# A minibinder interface on a Gordonia PH domain-containing protein

The binder covers a mostly helical surface of a PH domain-containing protein from Gordonia, where nonpolar side chains lie among scattered charged and polar ones. The target sequence may represent one domain of the protein.

Target sequence: MSASTRSERQQWVADLCLYVADRAETGGWMVAVRHGSDAVTFGALESAINDYRRIVGSQGMSLESALTGALLHTAPSLAGLEPIDRARALDQMVRWLGRDIAAAPTSTAAPVLRSVG

Starting design, an 89-residue minibinder: MSKDEKRLLEEAFELARAMDKALLGENSGEEPPSAEYLISLAYDIKQLMKKTGISLKEVIDEIKKKYPDFFKKYGNILKRFLEAFAKDL

Structure prediction before any mutation:
């Protein structure tokens, strides 16, 4: 039912994280995404993704969780938003980051939660 | 109870409701909550815990009191999720 969507999304997120890592290696100073007054560079984002991968991996959580945590860490202007608005902003940032990769599959919480437990 | 404490409980209870919807899944006919939304709630819970001094154990205990049936089914998932996103990362 949602298994192919989950697999599609998981692969898309993995491809996006590989793209960020590649850009961080060759041009880490370049801006990957903006929110409000925050200009998140590829280097900063890659470093944050790696930190969150270690943490969420220890809890059995997905790479998408690490990417989301990394964006929250690197774009503190997101803290001023209500949760629903922050979720929309995060979705927009992810879509912007991956605009040159195939169209983003729908993000849902169930695959993230099921990988935890 | 302070404004921040009230907000903390409101967001903790919303996390439980949203997580229940996400885990009951696509059969509900409602659009399921996104991963971004749940992580956003956990982020707010983390910040509000810091402001109020309320511990993660206390937050989890309040969710267990409010939603015992949810907690019986999904308490372990809730704990691991909050350990990942509502504790100091």
């Amino acid at each position: 039912m949602s298994a192919s969507t989950r697999s599609e999304r998981q692969q898309w997120v993995a491809d996006l994280c590989l793209y960020v890592a590649d850009r961080a290696e060759t041009g880490g100073w370049m801006v990957a995404v903006r929110h409000g007054s925050d200009a998140v560079t590829f280097g900063a984002l890659e470093s944050a993704i790696n930190d969150y991968r270690r943490i969420v991996g220890s809890q059995g959580m997905s790479l998408e969780s690490a990417l989301t945590g990394a964006l929250l860490h690197t774009a503190p202007s997101l803290a001023g938003l209500e949760p629903i608005d922050r979720a929309r902003a995060l979705d927009q940032m992810v879509r912007w980051l991956g605009r040159d990769i195939a169209a983003a599959p729908t993000s849902t919480a169930a695959p993230v939660l099921r990988s935890v437990g | 109870m302070s404004k921040d404490e009230k907000r903390l409980l409101e967001e903790a209870f919303e996390l439980a409701r949203a997580m229940d919807k996400a885990l009951l899944g696509e059969n509900s006919g409602e659009e399921p909550p996104s991963a971004e939304y749940l992580i956003s709630l956990a982020y707010d819970i983390k910040q509000l815990m810091k402001k109020t001094g309320i511990s993660l154990k206390e937050v989890i205990d309040e969710i267990k009191k409010k939603y015992p049936d949810f907690f019986k089914k999904y308490g372990n998932i809730l704990k691991r999720f909050l350990e990942a996103f509502a504790k100091d990362l």

The binder's helix 2 runs across target Thr68, Leu72 and the stretch from Pro83 to Leu90. Its helix 4 lies against target Val56, Gln59 and Met61, and side chains from helices 1, 2 and 4 gather around target Leu113. All structures and binding outcomes here are computed rather than measured.

Each candidate is made from the best design so far and compared with it. Edits always refer to binder residues.

## The surroundings of target Leu113, Met61 and Ala87

The first candidate carries Met19→Lys + Glu36→Asn. Met19, in helix 1, rests against target Leu113. Glu36, in helix 2, forms a salt bridge with target Arg9, hydrogen-bonds to Ser107 and touches Ala87 and Leu90, close to the like charges of Glu64 and Asp91. Predicted affinity for the target: much worsened. The binder can no longer be placed reliably. A charge beside the leucine or the loss of the salt bridge could be responsible, but the two edits cannot be separated.

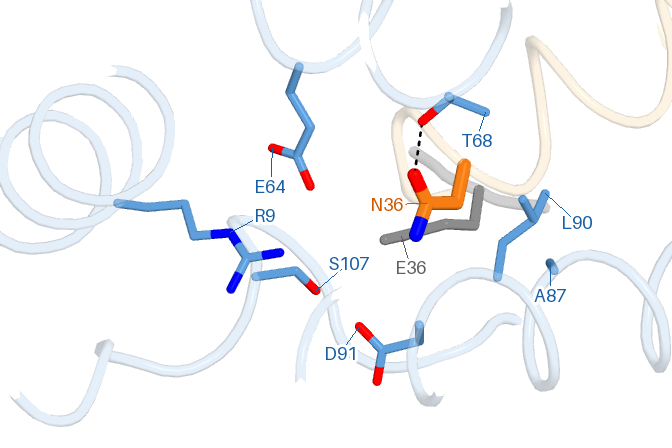
Glu36→Asn, with the old side chain in gray, the new one in orange and target residues, including Arg9, Glu64 and Asp91, in blue. Throughout, dashed lines are the polar contacts of just the one model drawn; only those that persist from model to model count as bonds in the text.

Phe85→Leu changes a helix 4 ring that lies against target Val56, Met61 and Ser65. This edit seems strongly unfavorable to predicted binding. No dependable arrangement of the complex emerges. Leucine is also hydrophobic, so the site probably needs the size or flat face of the ring.

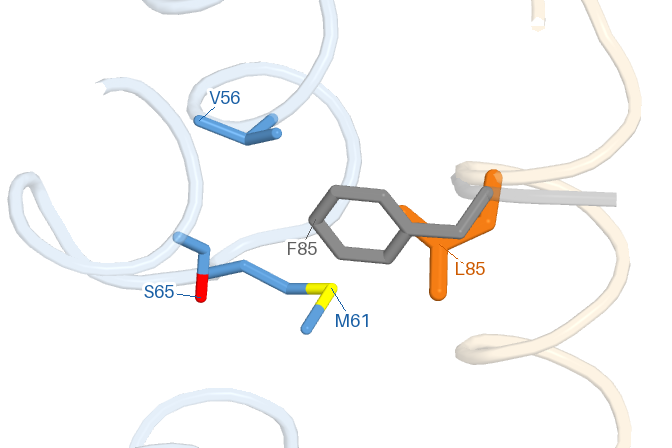
Phe85→Leu overlaid on the starting pose, beside target Val56, Met61 and Ser65.

Met19→Leu + Arg80→Tyr alters the methionine at target Leu113 and a helix 4 arginine that touches target Val116 and hydrogen-bonds to its backbone. The variant is predicted to bind far less tightly than the best design so far. Its position on the target is uncertain. A branched leucine may fit poorly, or tyrosine may fail to replace the hydrogen bond, and neither can be singled out.

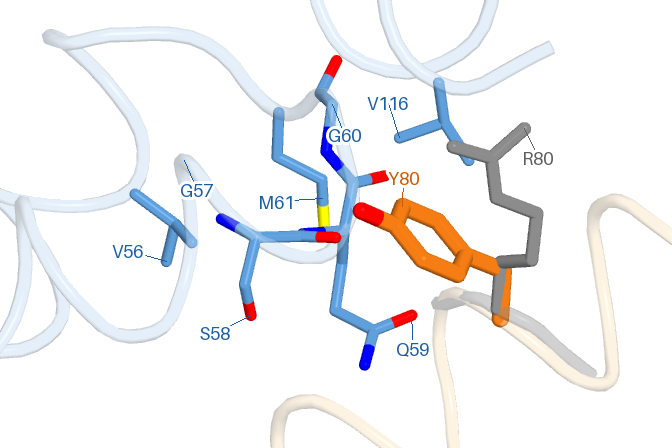
Arg80→Tyr overlaid on the starting pose, near target Gln59, Met61 and Val116.

Tyr37→Thr replaces a helix 2 side chain that covers target Pro83, Ile84 and Ala87. Computed affinity: sharply worsened. The model is too uncertain to show new contacts. Threonine is probably too short to cover this nonpolar patch, and its branching close to the backbone is generally less suited to a helix.

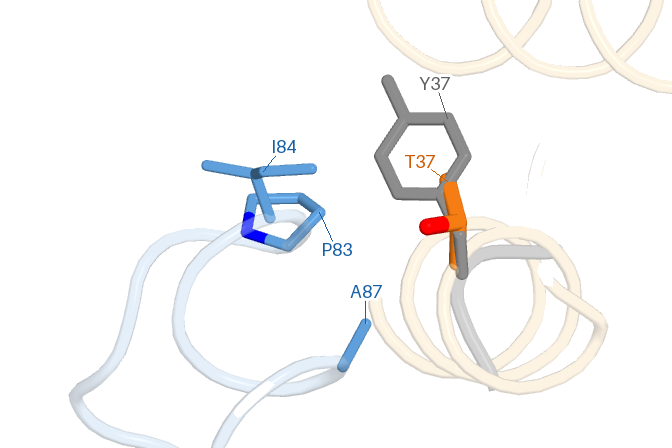
Tyr37→Thr on the starting pose, with target Pro83, Ile84 and Ala87.

Phe81→Ile edits the helix 4 residue that spans target Met61 and Leu113. In the best design so far, it appears highly unfavorable to modelled binding. The binder has no well-defined placement. A likely reason is that the smaller isoleucine cannot reach both target side chains as the ring does.

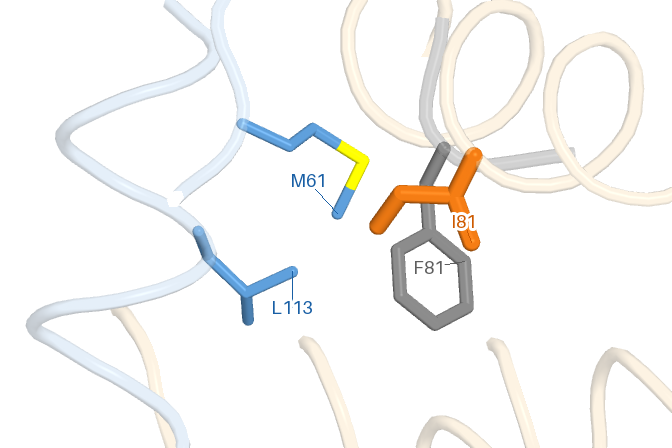
Phe81→Ile on the starting pose, with target Met61 and Leu113.

Met19→Tyr changes the helix 1 contact with target Leu113, this time alone. The complex is predicted to be much weaker than that of the best design so far. Its geometry is unresolved, but a bulky, rigid ring plausibly cannot fit where flexible methionine does. A need for methionine's shape would also agree with the lysine and leucine candidates, although each carries a second edit.

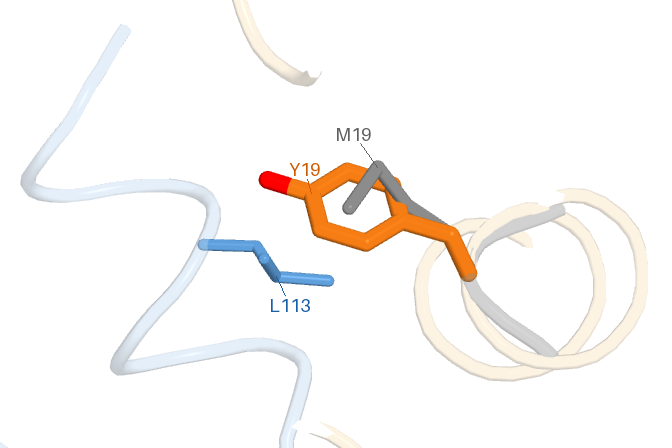
Met19→Tyr overlaid on the starting pose, next to target Leu113.

Tyr37→Gln puts an amide in place of the ring over target Pro83, Ile84 and Ala87. Expected affinity: greatly worsened. Again there is no trustworthy placement. Glutamine is longer than threonine and comfortable in helices, so the two results together suggest that what matters is tyrosine's broad aromatic surface.

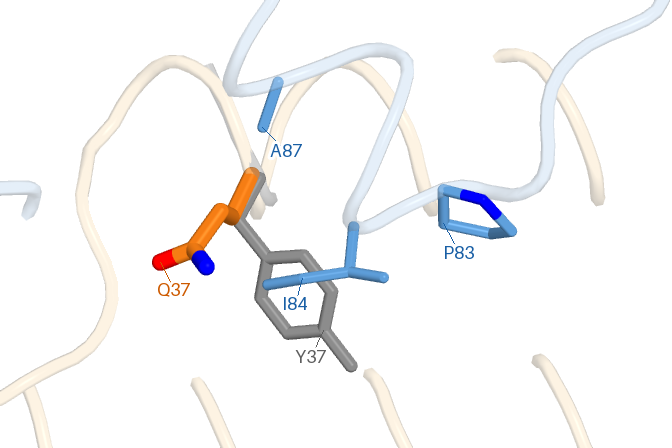
Tyr37→Gln on the starting pose, with target Pro83, Ile84 and Ala87.

Leu23→Lys changes a helix 1 residue that leans on target Leu113 and makes a backbone hydrogen bond to Arg114. The edit seems very unfavorable to predicted binding. The computation does not settle on a convincing complex. Lysine presumably brings an unwelcome charge into the nonpolar cluster, close to the positive target Arg114.

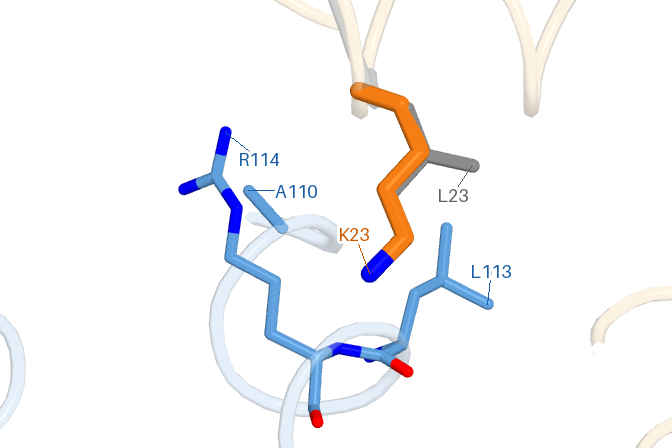
Leu23→Lys on the starting pose, with target Ala110, Leu113 and Arg114.

## Along the binder's helix 2

Ala35→Ile enlarges a side chain that touches target Val112. This variant is predicted to bind more tightly than the best design so far, and the edit is carried forward. Ile35 keeps that contact and also reaches target Glu64 and Ala109, probably filling space that alanine leaves empty. The gain comes even though this model lacks the backbone hydrogen bond between binder Pro33 and target Ala109.

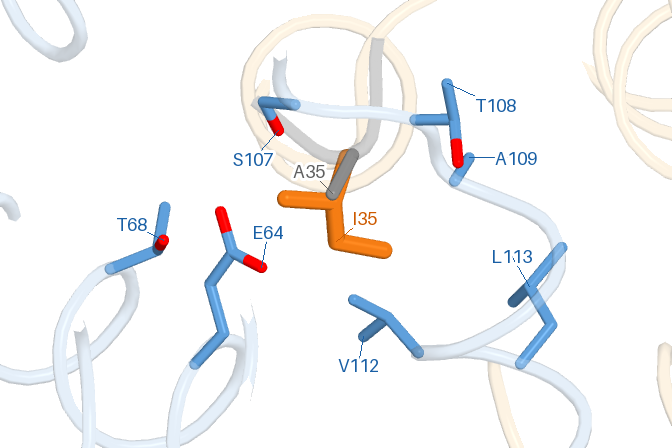
Ala35→Ile among target residues including Glu64, Ala109, Val112 and Leu113.

Asp44→Gln replaces the partner of target Arg86 in a salt bridge. Predicted affinity for the target: much worsened. Gln44 still touches the arginine but cannot pair with its charge. Binder Ser40 also loses contact with target Pro83, and binder Tyr43 with target Arg86, which suggests that the salt bridge helps seat this stretch of helix.

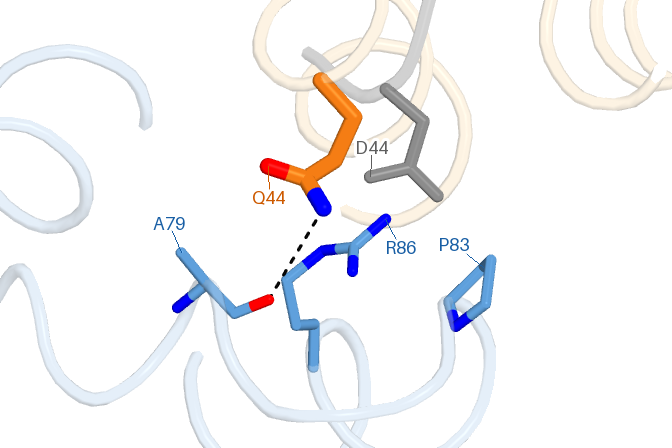
Asp44→Gln with target Ala79, Pro83 and Arg86.

Glu36→Ala trims a residue that, in the best design so far, touches target Ala87 and Leu90 and sits near Glu64 and Asp91, without its earlier bridge to Arg9. The edit appears favorable to computed binding and is kept alongside Ile35. Ala36 retains the nonpolar contacts, and binder Ile35 now reaches target Leu113. Relief of repulsion between acidic side chains is the likely benefit. Asparagine also removes this charge, but its effect in the first candidate is entangled with Met19→Lys.

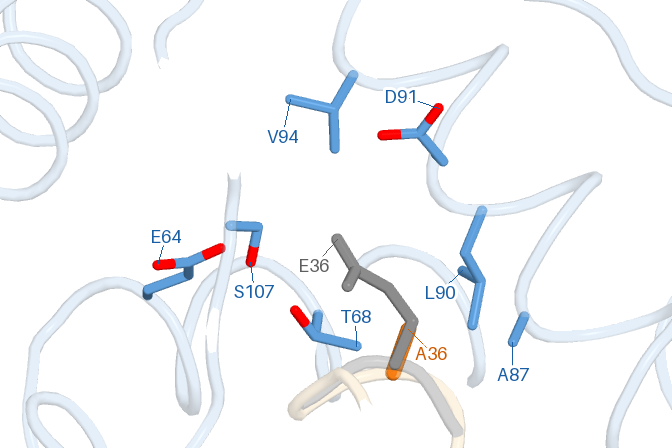
Glu36→Ala with target residues including Glu64, Ala87, Leu90 and Asp91.

## Target Gln59 and the helix bearing Thr68 and Leu72

Glu83→Asn alters a helix 4 residue that only grazes target Gln59. The variant is expected to bind about as tightly as the best design so far, and it is not adopted. Asn83 sits more fully against the glutamine, while binder Leu89 loses contact with target Tyr52. These changes may offset each other.

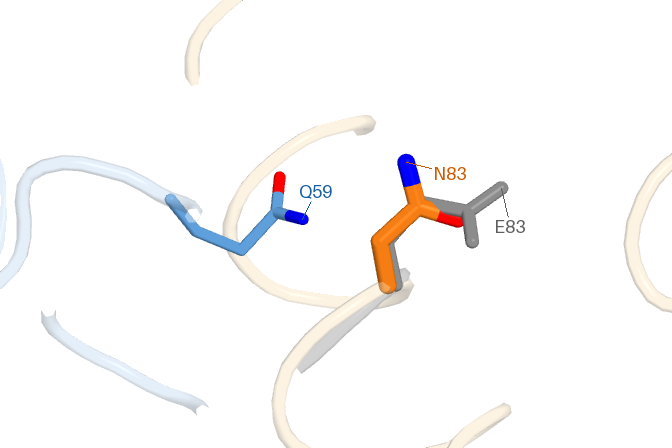
Glu83→Asn beside target Gln59.

Ile39→Leu + Tyr74→Gln changes a helix 2 residue lying against target Ser65 and Thr68, and a helix 4 residue that brushes target Arg114. Modelled affinity: worsened. Leu39 holds only Thr68, and Gln74 has no consistent partner. Binder Leu23, Ile35 and Phe85 lose packing against target Arg114, Leu113 and Tyr52 respectively, though binder Arg80 gains contact with target Val116. The scattered changes suggest a shift in how the binder sits, which either edit could cause.

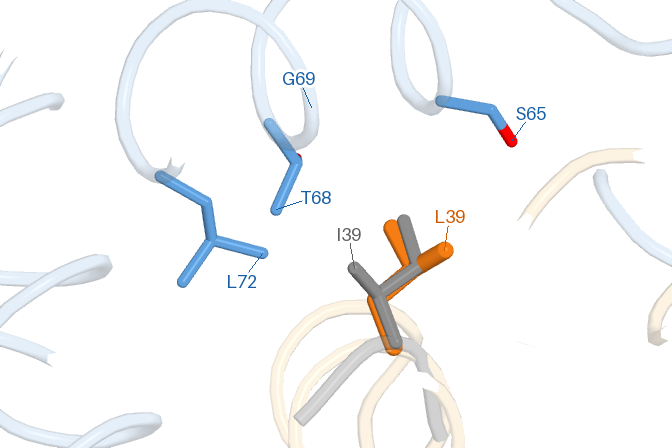
Ile39→Leu with target Ser65, Thr68, Gly69 and Leu72.

Glu31→Asp + Tyr43→Val combines a loop position that has no lasting target contact with a helix 2 ring lying across target Leu72, Ala79 and Arg86. The pair seems unfavorable to predicted binding. Asp31 stays unengaged, and Val43 only skims Leu72 and Arg86. The lost ring is the more plausible cause, although no candidate isolates it.

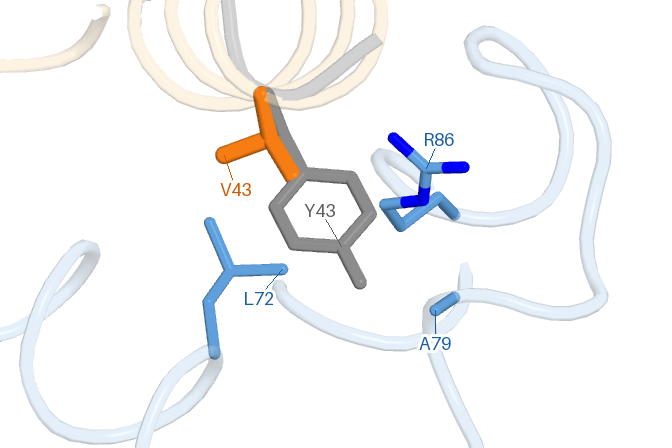
Tyr43→Val with target Leu72, Ala79 and Arg86.

## The binder's loop leading into helix 2

Glu31→Thr + Ala36→His changes the same unengaged loop residue and the alanine against target Ala87 and Leu90. The complex is computed to be about as tight as that of the best design so far, and neither edit is kept. Thr31 finds no regular partner. His36 keeps alanine's contacts, adds target Thr68 and Asp91, and hydrogen-bonds to the Asp91 backbone. There appears to be room for a larger residue here, but the added contacts bring no evident gain in this pairing.

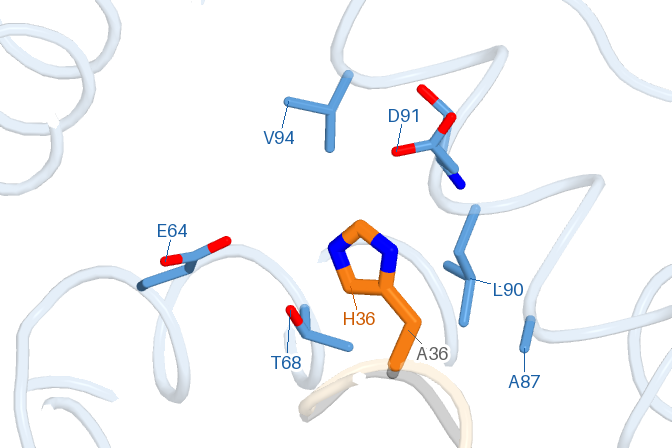
Ala36→His with target residues including Thr68, Ala87, Leu90 and Asp91.

Pro33→Leu edits a loop residue whose backbone, in the best design so far, again hydrogen-bonds to that of target Ala109. Predicted affinity: maintained, and proline stays. Leu33 makes no persistent contact with the target. As with Ala35→Ile, this hydrogen bond seems dispensable.

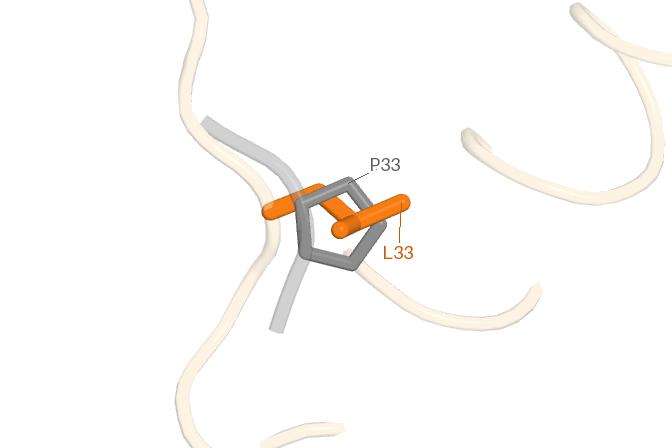
Pro33→Leu, with no target residue near enough to be drawn.

## The binder's periphery and target Tyr52 and Ile55

Leu24→Ser + Leu89→Gln replaces a helix 1 leucine with no sustained target contact and the C-terminal leucine, which touches target Tyr52. Together the edits appear favorable to predicted binding, and both are carried forward. Ser24 remains out of contact, while Gln89 lies against target Ile55 instead. The contacts do not explain the gain, and it cannot be assigned to either edit.

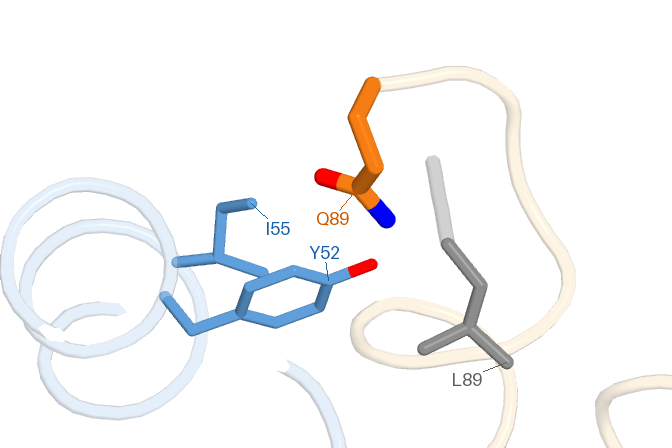
Leu89→Gln near target Tyr52 and Ile55, with the earlier binder overlaid on the candidate's pose.

## The whole interface

The best design overall carries Leu24→Ser + Ala35→Ile + Glu36→Ala + Leu89→Gln. It is predicted to bind far better than the starting design, and its interface is modelled with confidence.

Final sequence: MSKDEKRLLEEAFELARAMDKALSGENSGEEPPSIAYLISLAYDIKQLMKKTGISLKEVIDEIKKKYPDFFKKYGNILKRFLEAFAKDQ

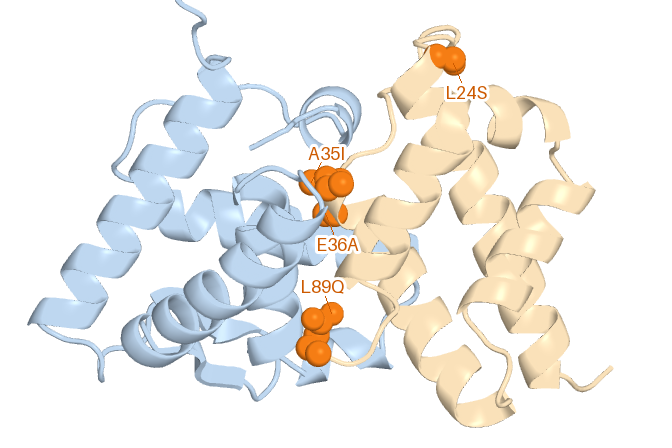
The whole final complex, with the target in pale blue, the binder in pale orange and the side chains that differ from the start as orange spheres.

The predictions favor a closely fitted nonpolar cluster around target Leu113, made by binder Met19, Leu23, Ile35, Leu38, Ile77 and Phe81. Within it, isoleucine is preferred to alanine at position 35, methionine to tyrosine at 19, and leucine to lysine at 23. They also favor aromatic rings on the nonpolar patches: binder Tyr37 over target Pro83, Ile84 and Ala87, binder Phe81 and Phe85 around target Met61, and probably binder Tyr43 at target Leu72. Binder Ile39 and Arg80 are reasonable to retain, although they are changed only in paired edits.

The preferred charge depends on the location. Binder position 44 favors aspartate to pair with target Arg86, whereas position 36, near target Glu64 and Asp91, does better with neutral alanine and appears to accept histidine. Serine at binder position 24 and glutamine at 89 are favored as a pair, and positions 33 and 83 tolerate the replacements tried.

The predictions argue against exchanging the interface rings for smaller side chains, even hydrophobic ones, bringing lysine into the cluster around target Leu113, breaking the salt bridge to target Arg86, and leaving an unpaired acidic side chain beside the target's own acids.